Designing a minibinder for a Hyphomicrobiales DNA-packaging protein

The binder covers a surface of this DNA-packaging protein formed mainly by two loops. Both offer hydrophobic side chains and backbone groups available for hydrogen bonding, while neighboring helices add charged residues.

Target sequence: MGNVVIATLGPLYDLDEVKLHLRVEGNDDDTLIEAMMDAAEQQVLQYCNISLVPFGKEATFKVAALMAITAMYDNRAGEGEVSLPASSKNLINPYRWLRV

Starting binder, 80 residues: HYLSEKELKKIIFEFMKEAIEEAKKSGRKEFSERWIRSKLRKIVEKNEKVYESILELIKNDPEAAKRINQWQQEGIEKYQ

This is the structural model for those sequences.
């Protein structure tokens, strides 16, 4: 049994909202940004070991994921693996569920 | 009290049908799976009883998250 989290519901954000956050114009990076959107949402859920954001905490998890997307996008040209930023972790730490 | 898994499945399909029908009425010719799933999430977020029931179901049976994800695919195929 792996500890891979599967998202229960659809994404916290749409492409246009993320592009506004990144200050990106045009459509050239749309596919890349969509991949980063999926990766960031997986990162925040996996970090907390949850498949669904706690009720009423959608904005908190959205901000954490947007910061992760920003880190991925800023490093798109040549960086290796980009981990969840410390700022994202600080926001969602209270909602971590640790298996025993 | 929390809704059962059977009740949740019925409600989620009803929400998906509503979301897809609203998109068609707005004149939208194409909409992605990502878009439909996002609209469902927004509907579910506004319904505390449904949301909390999903949380409780997953707490008691973590594999339910996968099943609920799969119901969304089924609903897309059925109503689109």
């Amino acid at each position: 049994m792996g500890n891979v989290v599967i998202a229960t519901l659809g994404p916290l954000y749409d492409l246009d909202e993320v592009k506004l956050h990144l200050r990106v114009e045009g459509n050239d990076d749309d596919t890349l940004i969509e991949a980063m959107m999926d990766a960031a949402e997986q990162q925040v859920l996996q970090y907390c070991n949850i498949s669904l954001v706690p009720f009423g905490k959608e904005a908190t998890f959205k901000v954490a994921a947007l910061m992760a997307i920003t880190a991925m996008y800023d490093n798109r040209a040549g960086e290796g693996e980009v981990s969840l930023p410390a700022s994202s972790k600080n926001l969602i730490n209270p909602y971590r569920w640790l298996r025993v | 009290h929390y809704l059962s898994e059977k009740e949740l499945k019925k409600i989620i399909f009803e929400f998906m049908k509503e979301a897809i029908e609203e998109a068609k009425k707005s004149g939208r010719k194409e909409f992605s799976e990502r878009w439909i799933r996002s609209k469902l999430r927004k509907i579910v977020e506004k319904n505390e009883k449904v949301y909390e029931s999903i949380l409780e179901l997953i707490k008691n049976d973590p594999e339910a998250a996968k099943r609920i994800n799969q119901w969304q695919q089924e609903g897309i195929e059925k109503y689109q």

The target's first loop runs from I6 to D14 and its second from S51 to F55, and its helices contribute E34, M37, D38, E58 and K62. The binder meets this surface with helices 2, 3 and 4. All structures and effects on binding here are computed predictions, plausible but not measured. Each variant is made from the working design, the best so far, and compared with it.

1. Q: What does L55D, in binder helix 3, do? A: The modelled interaction stays about the same, and the change is not kept. Leucine rests against target L52 and F55, whereas the shorter, charged aspartate reaches only L52. Binder Y51 meanwhile gains contact with target L9, which may offset the loss.

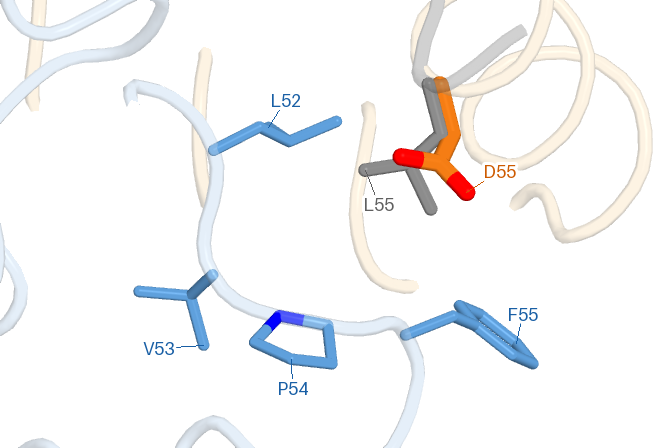
Binder change L55D beside target L52, V53, P54 and F55, with the old side chain gray, the new one orange and target residues blue. Only one of the repeated predictions is pictured each time, with dashes for its possible hydrogen bonds; the description keeps to bonds found in a majority of the models.

2. Q: How does E48P, in binder helix 3, fare? A: The modelled interaction gets much weaker. Glutamate lies against target F55, but with proline the binder cannot be placed reliably on the target. Proline restricts the backbone and lacks an amide hydrogen, so it may distort this part of the helix.

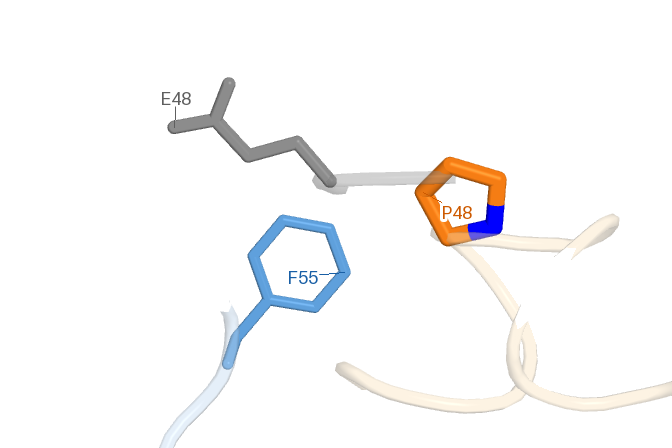
Binder change E48P with target F55.

3. Q: What follows from V44Y in binder helix 2? A: A much weaker modelled interaction. Tyrosine touches target L9 as valine does, but binder R34 loses contact with target P11, binder R41 with target L9, and binder Y51 with target L52. The large ring probably crowds the interface and displaces its neighbors.

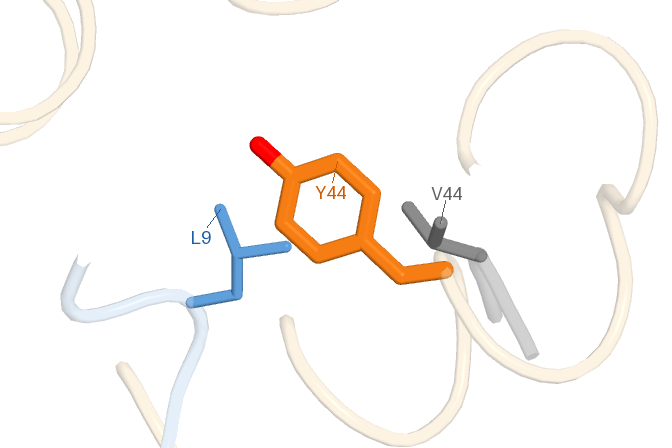
Binder change V44Y with target L9.

4. Q: What happens when the binder takes R41M in helix 2 and I58N in helix 3? A: The modelled interaction weakens sharply. In the working design, R41 lies along target L9, G10 and L12 and hydrogen-bonds to the G10 backbone, while binder I58 touches target T8 and L52. The variant has no dependable predicted arrangement. Methionine cannot replace arginine's hydrogen bond, and asparagine offers less hydrophobic surface than isoleucine, so either change could be responsible.

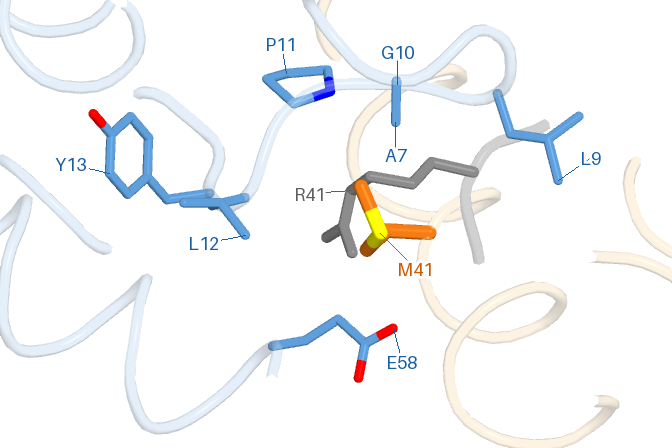
Binder change R41M with target L9, G10, P11 and L12.

5. Q: What is the effect of Y51W in binder helix 3? A: The modelled interaction gets weaker. Tyrosine nestles against target L52, V53 and F55, hydrogen-bonding to the V53 backbone and to target E58. Tryptophan keeps the backbone bond but loses the one to E58 and trades packing against V53 for target P54. Binder N69 also loses contact with target I6. The larger ring seems to fit this loop less well.

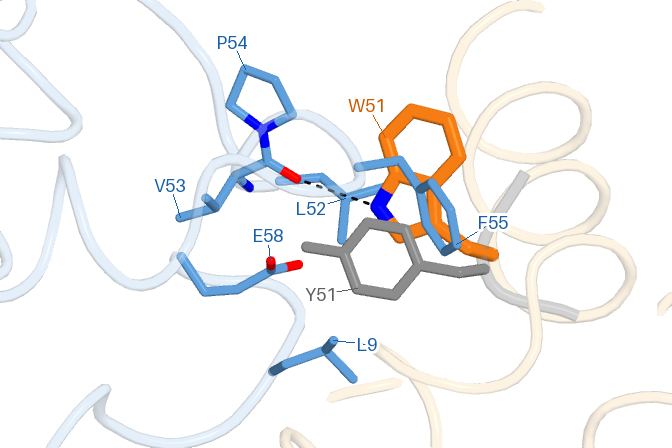
Binder change Y51W with target L52, V53, P54, F55 and E58.

6. Q: How does the binder respond to E48V in helix 3 with N69H in helix 4? A: Its modelled interaction weakens. Valine still touches target F55, and histidine preserves asparagine's contact with target I6 and hydrogen bond to the target A7 backbone. Binder R37 gains a bond to the target L9 backbone and contact with G10, while binder Y51 stops packing against target V53. These mixed shifts do not clearly explain the result.

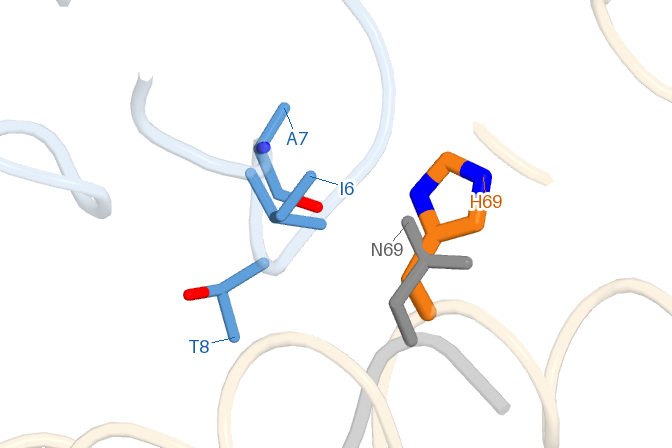
Binder change N69H with target I6, A7 and T8.

7. Q: What does the charge reversal E45R in binder helix 2 do? A: It makes the modelled interaction far weaker. Glutamate sits against target E58, a like charge, so arginine might seem a natural partner, yet the variant yields no trustworthy complex. The contacts leave this unexplained, though arginine's length or repulsion from target K62 could matter.

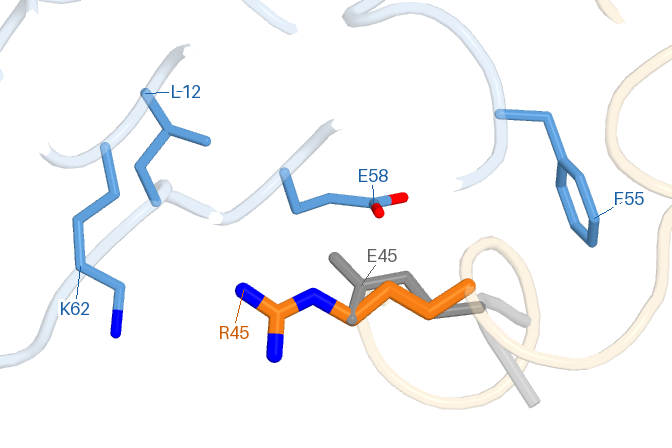
Binder change E45R with target L12, F55, E58 and K62.

8. Q: How does I58M, in binder helix 3, compare? A: The modelled interaction is weaker. Methionine retains isoleucine's contacts with target T8 and L52 and adds target S51, so lost contacts are not the explanation. A branched, less flexible side chain may sit better between the two loops. The starting binder remains the working design.

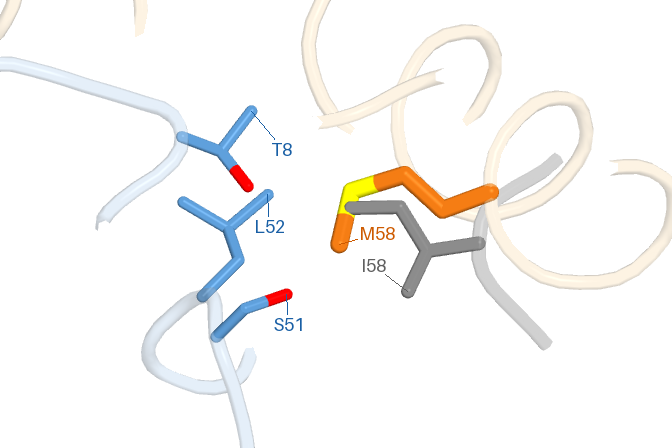
Binder change I58M with target T8, S51 and L52.

9. Q: What happens when the binder takes L55E in helix 3 and A65P in helix 4? A: The modelled interaction gets stronger, and both changes enter the working design. Glutamate exchanges leucine's packing against target L52 and F55 for a hydrogen bond to the F55 backbone. Proline settles against target S51, which alanine only grazes, while binder N69 loses contact with target I6. Either new contact could supply the gain, and the pair does not separate them.

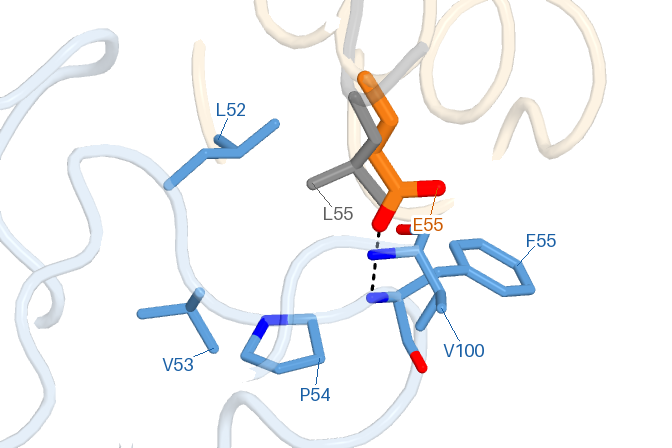
Binder change L55E with target L52, V53, P54 and F55.

10. Q: What follows from binder changes Y51V in helix 3 and Q72Y in helix 4? A: The modelled interaction becomes much weaker. In the working design, Y51 touches target L9, L52, V53 and F55 and bonds to the V53 backbone, while binder Q72 bonds to the target T8 backbone. The variant cannot be positioned with confidence. Valine is probably too short to span the loops, and tyrosine may not reproduce glutamine's bond.

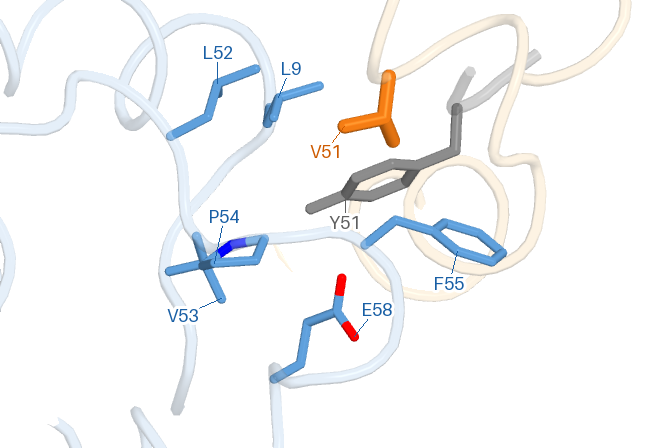
Binder change Y51V with target L9, L52, V53 and F55.

11. Q: How do R41N and K42L, neighbors in binder helix 2, fare together? A: They weaken the modelled interaction greatly, leaving the binder's placement uncertain. In the working design, R41 touches target L9 and L12, bonds to the target G10 backbone and forms a salt bridge with target E41. Asparagine probably lacks the reach for this. Leucine removes a positive charge near target K62, but any benefit fails to rescue the pair.

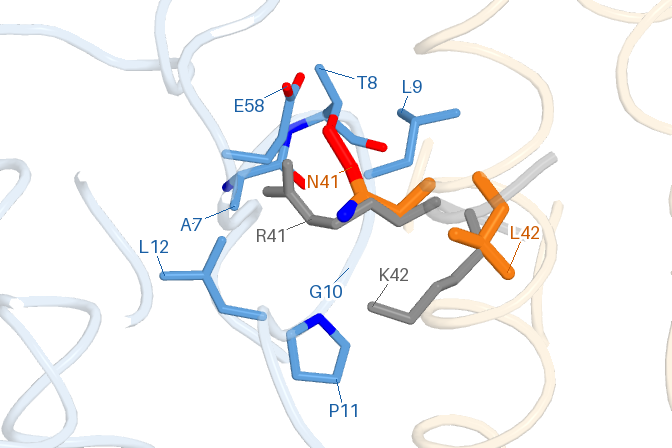
Binder changes R41N and K42L with target L9, G10, P11 and L12.

12. Q: What is the effect of I54L in binder helix 3? A: The modelled interaction is essentially unchanged, and isoleucine stays. It presses against target L52, which leucine only brushes. That contact appears to contribute little, at least while the position remains hydrophobic.

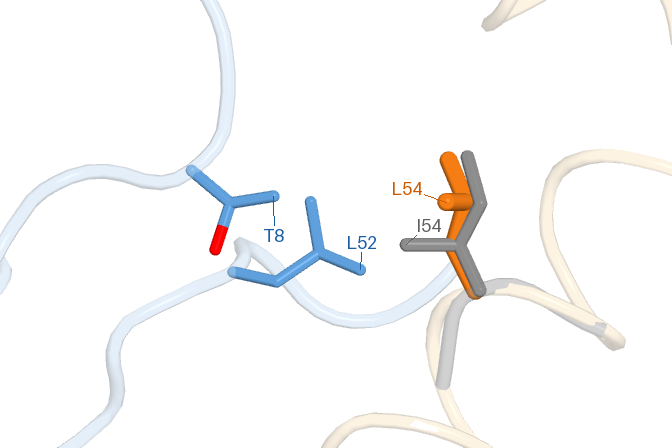
Binder change I54L with target T8 and L52.

13. Q: What does S38F, in binder helix 2, do? A: It strengthens the modelled interaction and joins the working design. Serine touches target P11 and hydrogen-bonds to its backbone. Phenylalanine gives up that bond but spreads across target P11, L12, Y13 and D14. Binder R41 now bonds to the P11 backbone and loses its salt bridge with target E41. This single change earns the credit, probably because the ring covers more of the loop while arginine satisfies the backbone.

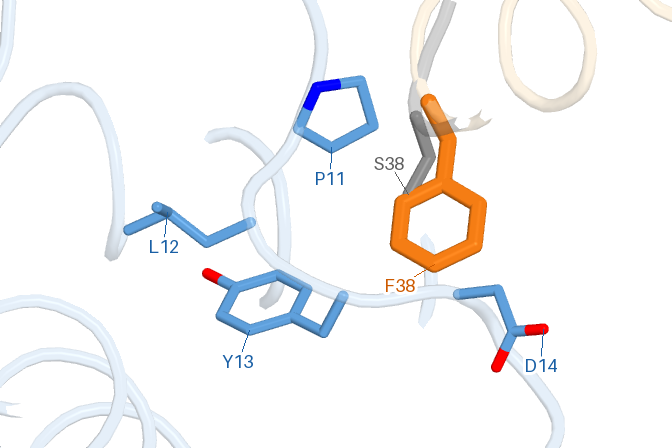
Binder change S38F with target P11, L12, Y13 and D14.

14. Q: How does R28K, in a binder loop, compare? A: The modelled interaction holds about level, and the change is not carried forward. Neither side chain makes lasting contact with the target, and both are positive, which fits the neutral result.

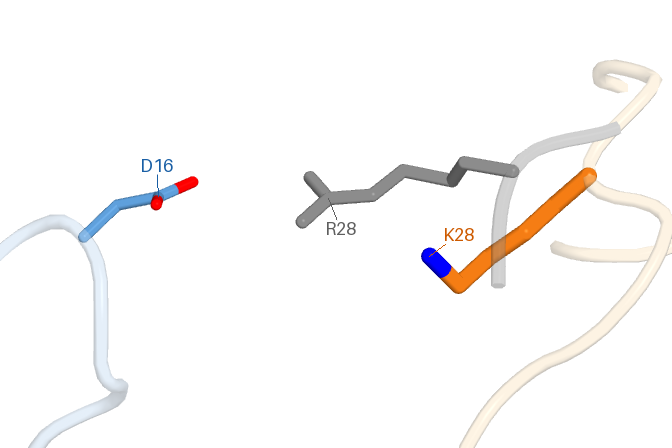
Binder change R28K with target D16.

15. Q: How does the binder respond to Y51L in helix 3 with N69Q in helix 4? A: The modelled interaction gets far weaker. Leucine keeps only target F55 among tyrosine's partners and loses the bond to the target V53 backbone. Glutamine loses asparagine's bond to the target A7 backbone, and binder E55 loses its backbone bond too. New contacts from binder R37 and V44 to target L9, and binder R41 to target E41, do not compensate. Loosened backbone anchoring is a likely cause, though neither change is tested alone.

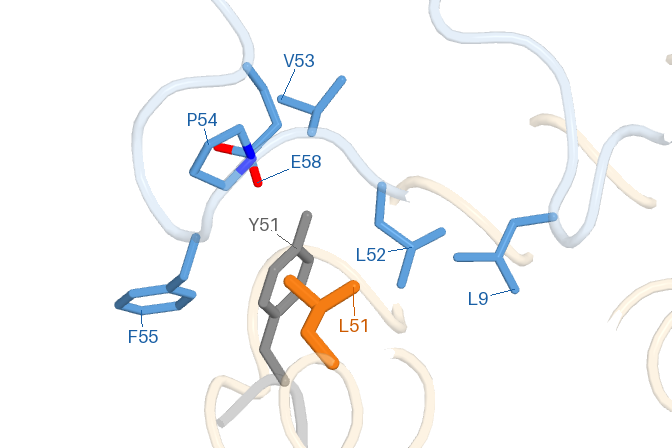
Binder change Y51L with target L9, L52, V53 and F55.

16. Q: What follows from E48W and E55L in binder helix 3? A: A weaker modelled interaction. Tryptophan touches target F55 as glutamate does. The restored leucine regains target L52 but cannot bond to the F55 backbone. Binder R41 recovers its salt bridge with target E41, and binder V44 its contact with target L9. The lost hydrogen bond may matter, but so may the bulk at binder position 48.

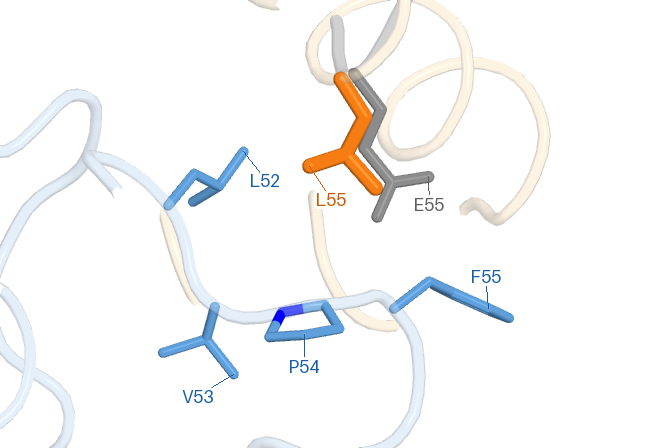
Binder change E55L with target L52, V53, P54 and F55.

17. Q: What happens when the binder takes R37K in helix 2 and E48G in helix 3? A: The modelled interaction hardly moves, and neither change is kept. Lysine, like arginine, only skims target G10 and P11. Glycine all but loses target F55, which binder E52 now touches. The E48 side chain thus looks dispensable, suggesting that proline's effect there comes from the backbone.

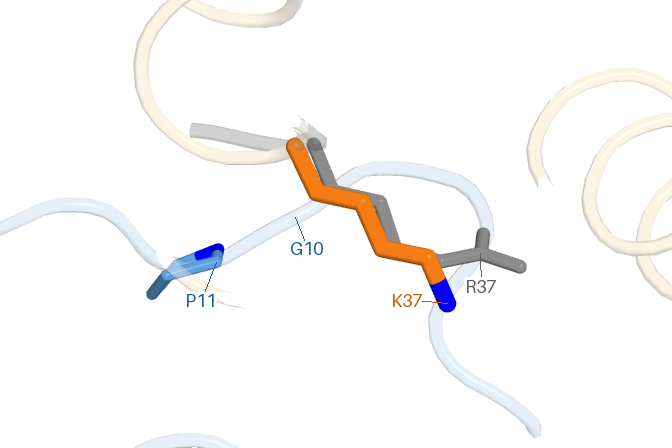
Binder change R37K with target G10 and P11.

The best design overall is variant 13, which carries S38F, L55E and A65P. Its modelled interaction is much stronger than the starting binder's, and its interface is predicted with confidence.

Final binder: HYLSEKELKKIIFEFMKEAIEEAKKSGRKEFSERWIRFKLRKIVEKNEKVYESIEELIKNDPEAPKRINQWQQEGIEKYQ

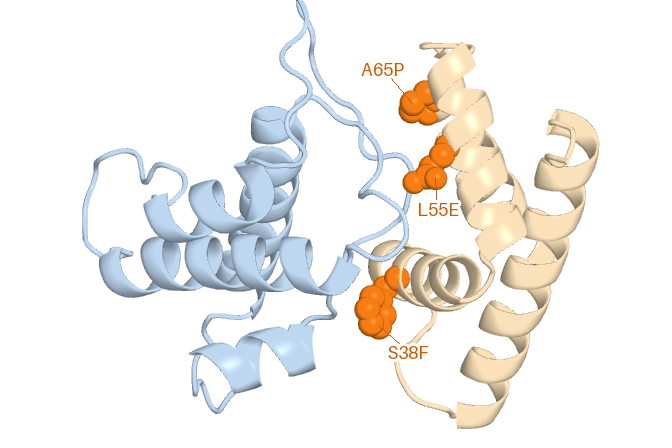
The whole final complex, with the target pale blue, the binder pale orange and side chains that differ from the start as orange spheres.

The predictions favor a binder that covers both target loops and hydrogen-bonds to their backbones. On the first loop, they favor an aromatic ring at binder position 38, lying over target P11 to D14, and a long hydrogen-bond donor, arginine, at binder position 41. Binder N69 and Q72 add amide side chains that bond to the backbone of target A7 and T8, while binder R34 pairs with target E34 and D38. The evidence for binder R41, N69 and Q72 comes from paired changes, and R34 is never varied.

On the second loop, the predictions favor tyrosine at binder position 51 and isoleucine at 58, each of which also reaches the first loop. Glutamate at 55 and proline at 65 are favored as a pair. Binder positions 28, 37 and 54 appear to tolerate similar side chains.

The predictions disfavor a bulky ring at binder position 44, arginine at 45, proline at 48, tryptophan at 51 and methionine at 58. Variants with smaller aliphatic residues at 51, or with valine or tryptophan at 48, also fare worse, though always alongside a second change. Extra bulk and apparently complementary charges need checking against the backbone bonds and packing already in place.